Scientist: The starting design is a 66-residue minibinder against AmmeMemoRadiSam system protein B, from a marine sediment metagenome. How does it sit?

Target, possibly one domain of the protein: MMEQDQSIASKLGEVLSQVLRGKNSLIIASTDFTHYQPKDIAERQDKKALTAILALSPGNLNHAVSRYRISMCGLGPVMAMLTAASLLGAKTARLLKYATSGDISGDYEAVVGYASVVVEK

Starting design: SDRRYYIIAPLDDARFRLRDLADPRRIPVSLDRPVWLEPGDEVVVLAPADPDDPDGPILVRIFRVR

Backbone model:
């Protein structure tokens, strides 16, 4: 179940690292974060996911998503990217921006969380 | 050269629309330091095949900048 999903993402990340080794590359993992929760709840639980991402830890991310029931649509993509990045020598991650849909829609009781993160060697 | 970038971006971010990946000079990597891709660079896009099924397949698209 959760271990098997992380295993699939880990295997994809390993394959990507092998394909991309020795090449210049850009990997984009696309995801939205929390879907349709009050803004304060979305920010609080998305912060848990982002903490794991900034720690470069697919395992911590998988755990946080499960524990806090974060409706993150691209969990697999992100775990695969983090695995590949680590195998290719990435050392740091920075949160560039986090925002919710509330500031645009005016609906703060049902927001979607959005984030941009860069991972670097 | 050893240019490797790894990013997370929203699904519906206009800066990462897949159709723009066909023109490598138009890939708008929105970092706090702009990144220009060069011929021979590899671009991999990972996304949920179905955003409503996060346990479902991972969509993988690989492009080489020409």
């Amino acid at each position: 179940m959760m271990e098997q999903d992380q295993s699939i993402a880990s295997k994809l990340g390993e394959v990507l690292s092998q394909v991309l080794r020795g090449k210049n590359s850009l990997i984009i993992a696309s995801t939205d974060f929390t879907h349709y929760q009050p803004k304060d709840i979305a920010e609080r639980q998305d912060k848990k996911a982002l903490t794991a991402i900034l720690a470069l830890s697919p395992g911590n991310l998988n755990h946080a998503v499960s524990r806090y029931r974060i409706s993150m649509c691209g969990l697999g993509p992100v775990m695969a990217m983090l695995t590949a990045a680590s195998l290719l020598g990435a050392k740091t991650a920075r949160l560039l921006k986090y925002a919710t849909s509330g500031d645009i829609s005016g609906d703060y009781e049902a927001v979607v969380g959005y984030a941009s993160v860069v991972v670097e060697k | 050269s050893d240019r490797r970038y790894y990013i997370i971006a929203p699904l519906d971010d206009a800066r990462f629309r897949l159709r723009d990946l066909a023109d490598p000079r138009r890939i708008p990597v929105s970092l706090d330091r702009p990144v220009w891709l060069e011929p021979g660079d590899e671009v991999v896009v990972l996304a949920p095949a179905d955003p409503d099924d996060p346990d479902g397949p991972i969509l993988v698209r690989i492009f080489r900048v020409r």

Colleague: Its first strand pairs with target strands around Ile27 and Val117, and its second runs along target Asn24 to Ser30. Binder Tyr6, Ile8, Val44 and Leu46 meet hydrophobic side chains on the target's helices and strands. Every structure and binding effect here is predicted by computation, not measured.

Scientist: Taking that as the reference, what does Pro10→Ile/Pro54→Arg do to the binder?

Colleague: The modelled interaction gets weaker. Pro10 rests against target Tyr114, whereas isoleucine finds no lasting partner. Arg54 trades proline's contact with target Cys73 for Ser71, Leu75 and a hydrogen bond to the Ile70 backbone. Binder Arg3 also loses its backbone bonds to the target, suggesting that the first strand loosens.

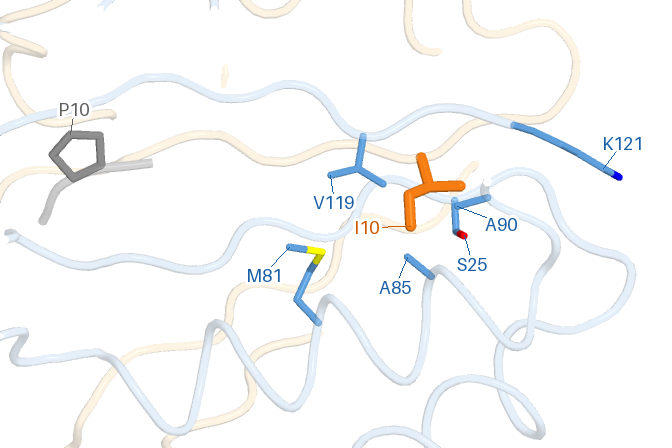
Pro10→Ile, with the old binder overlaid on the new pose and target residues including Met81 and Val119; close-ups show old side chains gray, new ones orange and target residues blue. The close-ups each come from a single predicted structure, whose polar contacts are dashed; the text goes by what most predictions agree on, which may be fewer bonds.

Scientist: And Val45→Ala/Pro48→Asp?

Colleague: That design underperforms badly in silico, with no reliable placement. Val45 only grazes the target, but Pro48 lies against target Cys73 and Gly74, where a charged aspartate may be costly to bury.

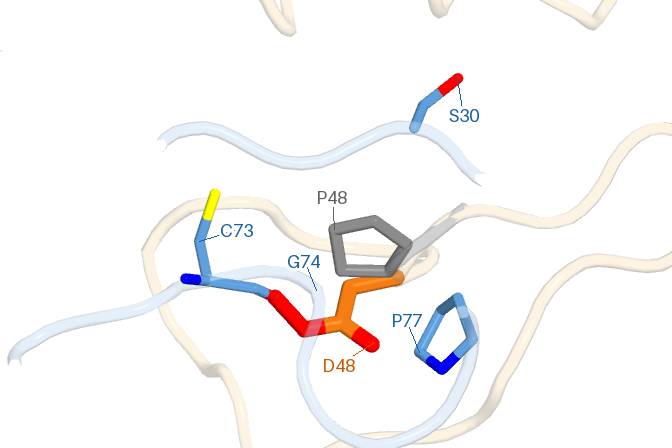
Pro48→Asp beside target Ser30, Cys73, Gly74 and Pro77.

Scientist: What about Ala9→Glu/Glu42→Gln/Val44→Phe?

Colleague: It is expected to be a weaker binder, and it docks differently. All three positions lose their backbone pairing. Glu9 ends up by target Val19, Gln42 by Pro77, and Phe44 by Leu16, Pro77 and Met81. The ring may be too large for valine's place between target Leu16, Leu20 and Ile27.

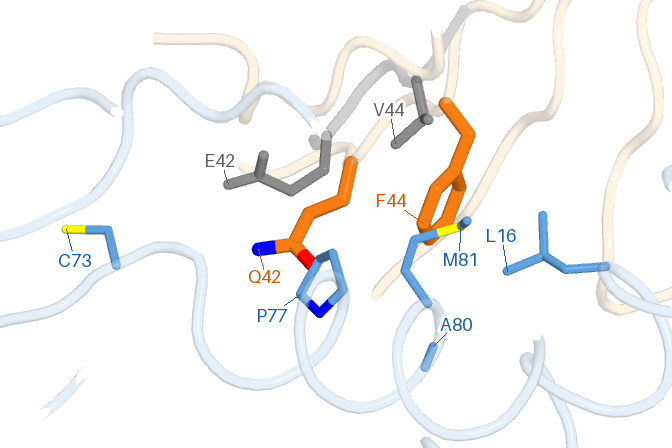
Val44→Phe and Glu42→Gln near target Leu16, Pro77 and Met81, with the old binder overlaid on the new pose.

Scientist: How does Ile7→Ala/Leu46→Ile fare?

Colleague: The pair is predicted to boost binding, so this becomes the reference. Ala7 gives up contact with target Leu26 and Val118 but keeps its backbone bonds. Ile46 retains leucine's partners, target Leu16, Ile27, Pro77 and Met81, while binder Ile8 now reaches target Phe33. Perhaps the strands settle better, though the contacts offer no clear explanation.

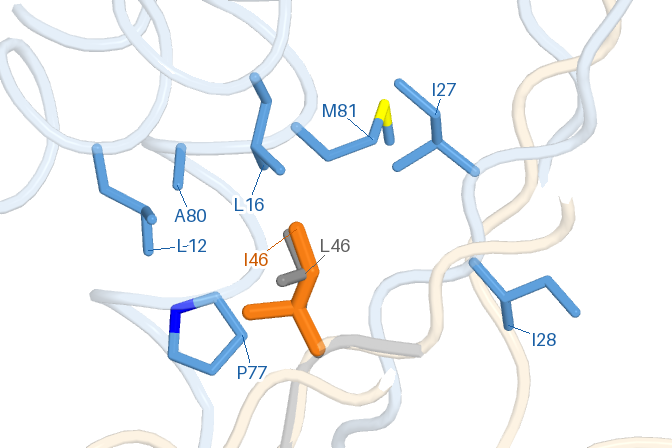
Leu46→Ile among target Leu16, Ile27, Pro77 and Met81.

Scientist: From there, Tyr6→Trp/Ala7→Phe?

Colleague: This one underperforms in silico. Trp6 keeps tyrosine's contacts and adds target Glu120 and Lys121, while Phe7 reaches Leu26 and Val118. However, binder Arg3 and Tyr5 lose their backbone bonds to target Ser25. The extra bulk may pry the strands apart.

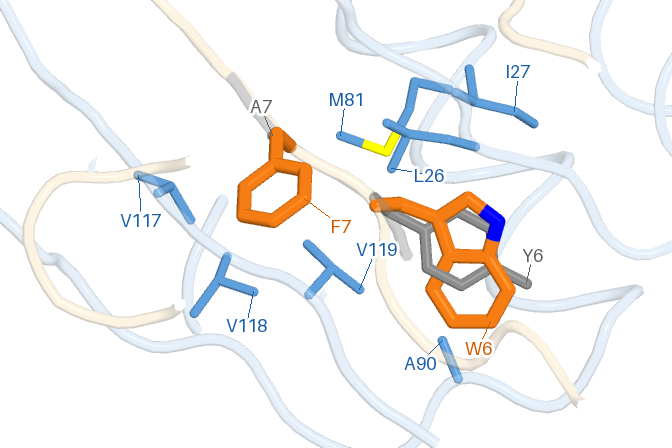
Tyr6→Trp and Ala7→Phe with target Leu26, Ile27, Met81 and Val118.

Scientist: What happens with Tyr6→Lys/Ile8→Met?

Colleague: The modelled interaction gets much weaker and the binder shifts. Tyr6 fills a pocket lined by target Ile27, Met81, Ala85, Leu88 and Val119, but lysine merely brushes Ala115. Met8 loses all of isoleucine's contacts, including target Ile53, Val78 and Val117. A charge probably suits that greasy pocket poorly, and flexible methionine may anchor less well.

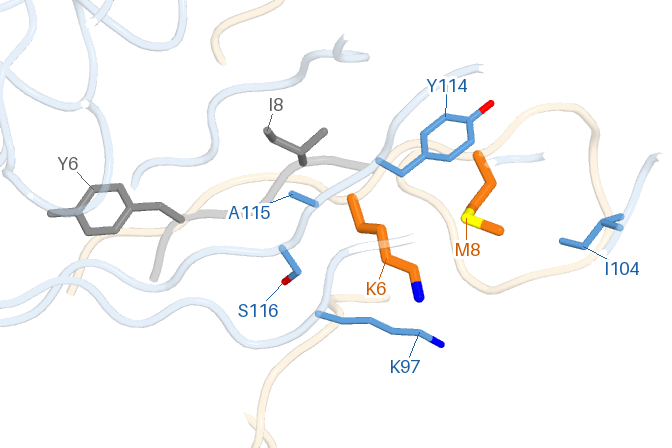
Tyr6→Lys and Ile8→Met near target Tyr114, Ala115 and Ser116, with the old binder overlaid on the new pose.

Scientist: And Ile8→Leu/Pro10→Ser?

Colleague: Together they are predicted to diminish binding sharply. Leu8 gains target Thr31 but loses side-chain contact with Met81 and Val117. Ser10 still touches target Tyr114, while binder Asp12 comes close to the like-charged target Asp32. Isoleucine's branching or proline's rigidity may be needed to keep this stretch aligned.

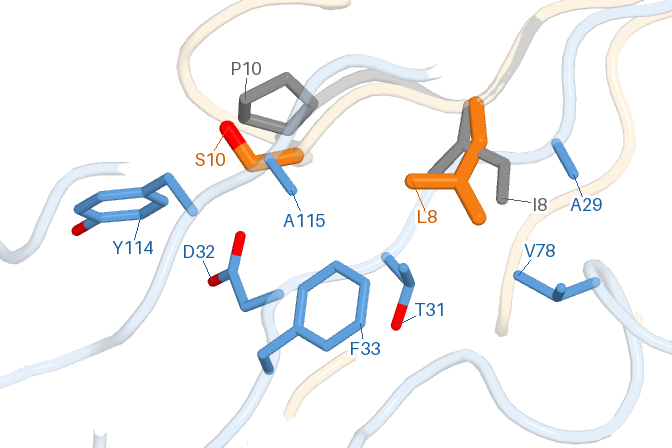
Ile8→Leu and Pro10→Ser near target Thr31, Phe33, Val78 and Tyr114.

Scientist: What of Arg3→Glu/Glu42→Asp/Val43→Tyr?

Colleague: That is expected to be a far weaker binder, and its position is uncertain. In the reference, Arg3 and Glu42 pair with the target backbone around Asn24, Glu42 forms a salt bridge with target Lys23, and Val43 skims Leu26 and Ile28. Aspartate favors strands less than glutamate does, which may contribute.

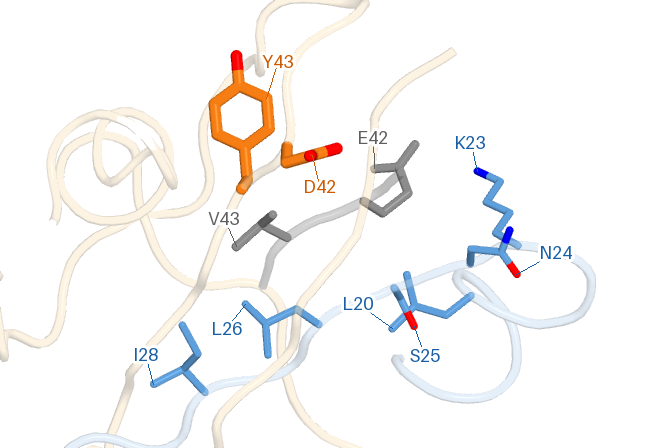
Glu42→Asp and Val43→Tyr, overlaid on the earlier design's pose, near target Lys23, Asn24, Leu26 and Ile28.

Scientist: How about Arg4→His/Ala9→Met?

Colleague: The design outperforms the reference in silico and replaces it. His4 keeps arginine's contact with target Leu88 and its bond to the Lys23 backbone, adding Leu20 and a hydrogen bond to Ser25. Met9 preserves the strand pairing and reaches target Ile28, and binder Asp2 engages target Gly22 and Lys23. Either the compact polar ring or the longer hydrophobic chain could be responsible.

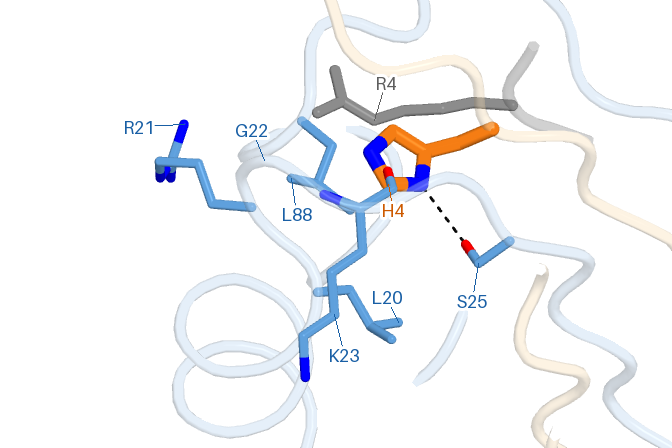
Arg4→His with target Leu20, Lys23, Ser25 and Leu88.

Scientist: On that background, Tyr6→Phe/Ile46→Leu?

Colleague: Predicted binding is essentially unchanged, so the reference stays. Phe6 occupies the same pocket, missing only target Ala90, which suggests that the hydroxyl is dispensable. Leu46 adds target Ile27 and Ala80 with no net benefit.

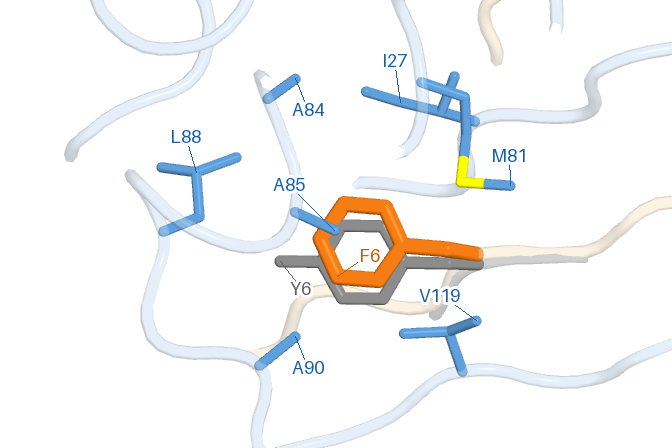
Tyr6→Phe among target Ile27, Met81, Ala85, Leu88 and Val119.

Scientist: What does Asp41→Gln/Ile58→Phe do?

Colleague: The modelled interaction weakens. Gln41 lies against target Asn24 and Ser25, where aspartate hardly touches, and Phe58 adds target Ala9 and Leu12 to Gly76 and Pro77. Meanwhile, the salt bridges from binder Asp32 to target Arg94 and from binder Glu42 to target Lys23 disappear. The larger side chains may nudge the binder, but the cause is unclear.

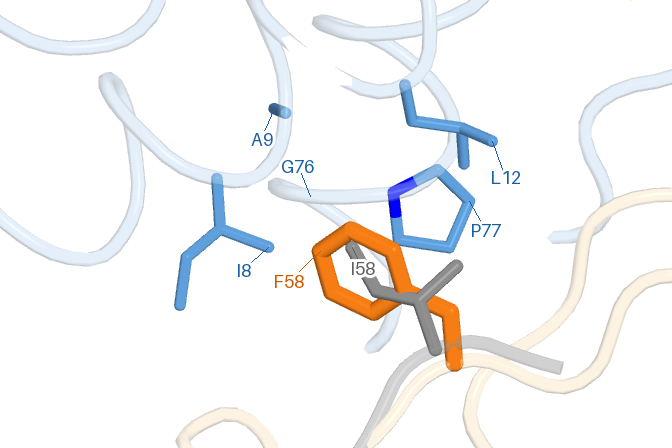
Ile58→Phe beside target Ala9, Leu12, Gly76 and Pro77.

Scientist: And Ile8→Leu/Leu37→Tyr/Ile46→Trp?

Colleague: A steep drop in binding is predicted, with no dependable pose. Leu37 is marginal, but Ile8 and Ile46 both contact target Met81 at the heart of the interface. Tryptophan probably overfills the space beside target Leu16 and Pro77, and Leu8 may compound the problem.

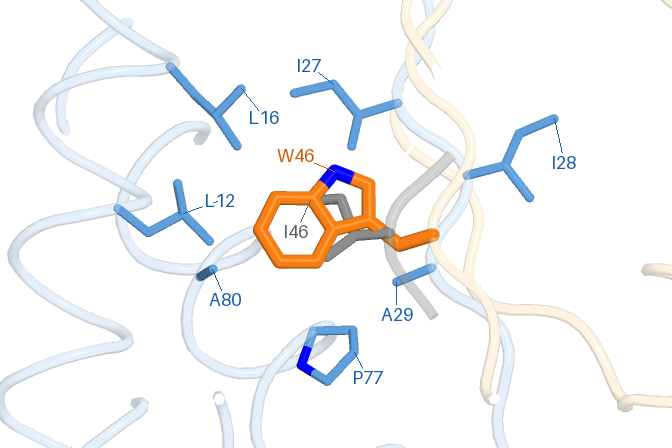
Ile46→Trp near target Leu16, Ile27, Pro77 and Ala80.

Scientist: What about Ile8→Asn/Asp32→Ile?

Colleague: It underperforms heavily in silico, and the binder moves. Asn8 touches only target Thr31, losing the hydrophobic cluster and the backbone pairing with Val117. Ile32 swaps the salt bridge to target Arg94 for a glancing contact with Leu96. A polar amide seems a poor substitute in isoleucine's nonpolar site.

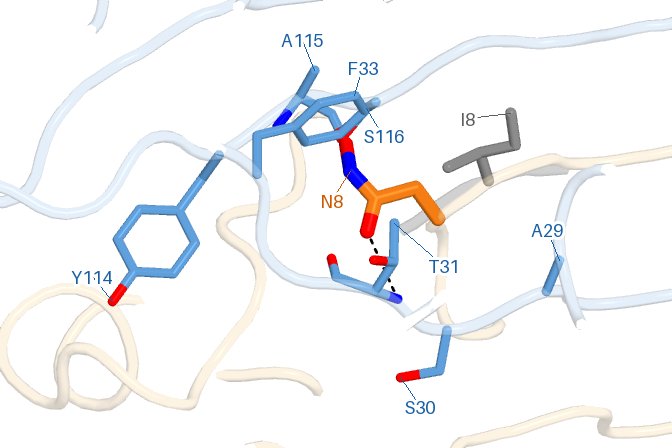
Ile8→Asn near target Thr31, Phe33 and Tyr114.

Scientist: How does Arg3→Ile/Ala7→Ser come out?

Colleague: We would expect a weaker binder. Ile3 keeps its backbone bonds but loses arginine's packing against target Asn24. Ser7 keeps its pairing too and adds a hydrogen bond to the target Val117 backbone. That bond may not repay the cost of removing water from a hydroxyl.

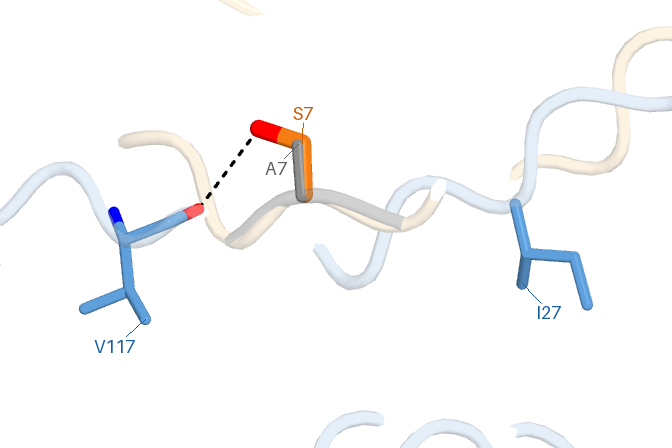
Ala7→Ser with target Ile27 and Val117.

Scientist: And His4→Glu/Leu31→Met/Val45→Pro?

Colleague: The modelled interaction gets far weaker, and no trustworthy arrangement emerges. Leu31 only skims target Leu96, but glutamate would put a charge where His4 meets target Leu20 and Leu88. Val45 rests against target Ile28, and proline, lacking a backbone NH, probably disrupts the binder's second strand there.

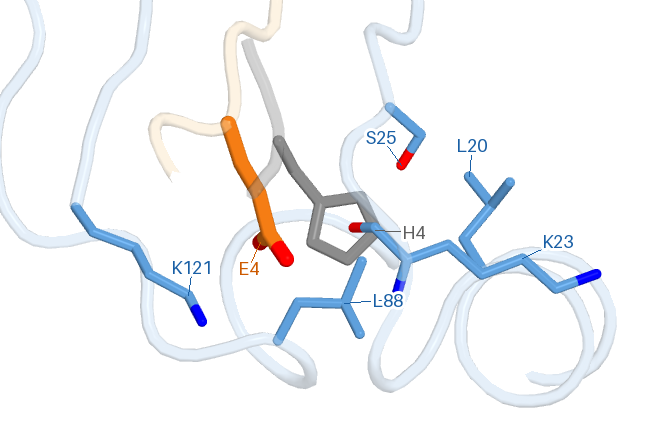
His4→Glu near target Leu20, Lys23, Ser25 and Leu88.

Scientist: What happens with His4→Trp/Glu42→Asp/Val44→Trp?

Colleague: These changes are predicted to diminish binding greatly. Trp4 touches target Leu88 and Lys121 but loses histidine's hydrogen bonds. Asp42 loses the bridge to target Lys23 and the pairing with Asn24, while Trp44 exchanges target Ile27 for Val19. Binder Asp2 lets go as well, so the large rings may be crowding this end of the interface.

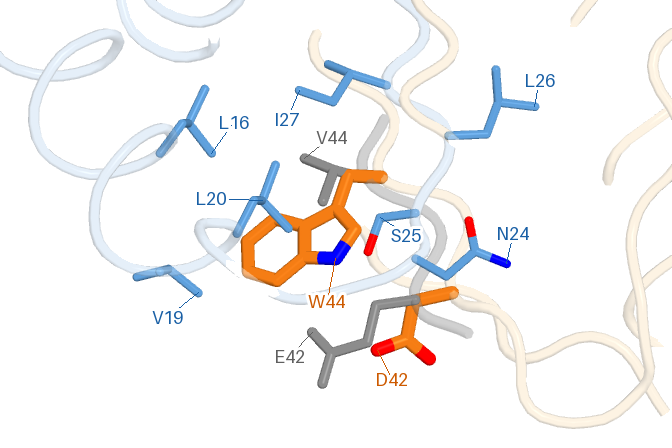
Val44→Trp and Glu42→Asp with target Leu16, Val19, Leu20 and Leu26.

Scientist: And Asp32→Glu/Glu42→Gln?

Colleague: The design performs about the same in silico, and the reference stands. Both salt bridges, to target Arg94 and Lys23, vanish. Glu32 has no regular partner, while Gln42 keeps the backbone pairing and touches target Leu20. Those bridges seem to matter little, so they probably don't explain the earlier losses.

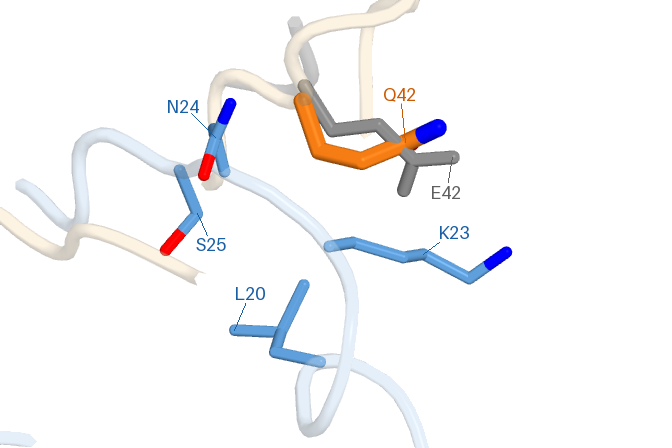
Glu42→Gln beside target Leu20, Lys23 and Asn24.

Scientist: What about Tyr6→Phe/Arg17→Phe/Arg33→Tyr?

Colleague: This is expected to be a stronger binder, and all three changes are kept. Neither arginine has a persistent target contact, but Phe17 covers target Leu26 and Ile28, and Tyr33 meets Leu96 and hydrogen-bonds to Ser116. Phe6 retains tyrosine's partners. Since Phe6 also appears in a neutral design, the newly engaged rings are the likelier source, though neither is tested alone.

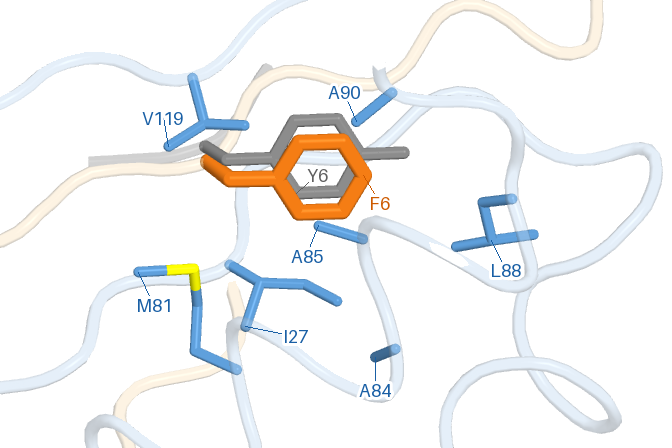
Tyr6→Phe within target Ile27, Met81, Ala85, Ala90 and Val119.

Scientist: Which design is best overall?

Colleague: That one, which far outperforms the start in silico and has a confidently predicted interface. It carries Arg4→His/Tyr6→Phe/Ile7→Ala/Ala9→Met/Arg17→Phe/Arg33→Tyr/Leu46→Ile.

Final design: SDRHYFAIMPLDDARFFLRDLADPRRIPVSLDYPVWLEPGDEVVVIAPADPDDPDGPILVRIFRVR

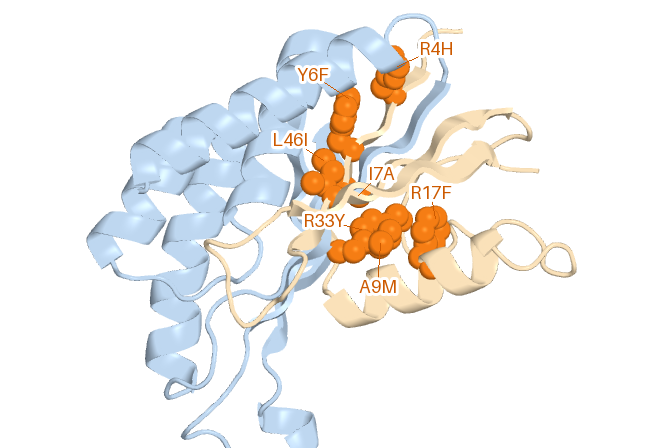
The final complex, with the target pale blue, the binder pale orange and side chains that differ from the start as orange spheres.

Scientist: So what does this target want from a binder?

Colleague: The predictions favor intact backbone pairing along binder residues 3 to 9 and 42 to 46, supported by hydrophobic side chains of the right size. That means phenylalanine or tyrosine at 6 and isoleucine at 8 around target Met81, with valine at 44 and isoleucine or leucine at 46 against target Leu16. They also favor histidine at 4, alanine at 7, methionine at 9, and aromatic rings at 17 and 33 over the target's strands, while retaining Pro10 and Pro48. The salt bridges from binder positions 32 and 42 look optional.

Changes come in groups, so individual credit remains an inference. The patterns to avoid are replacing Ile8, oversized rings at 4, 6, 7, 44 or 46, charge at 6 or 48, acids at 4, aspartate at 42 and proline within the second strand. Added contacts seem to help only when the strand pairing survives.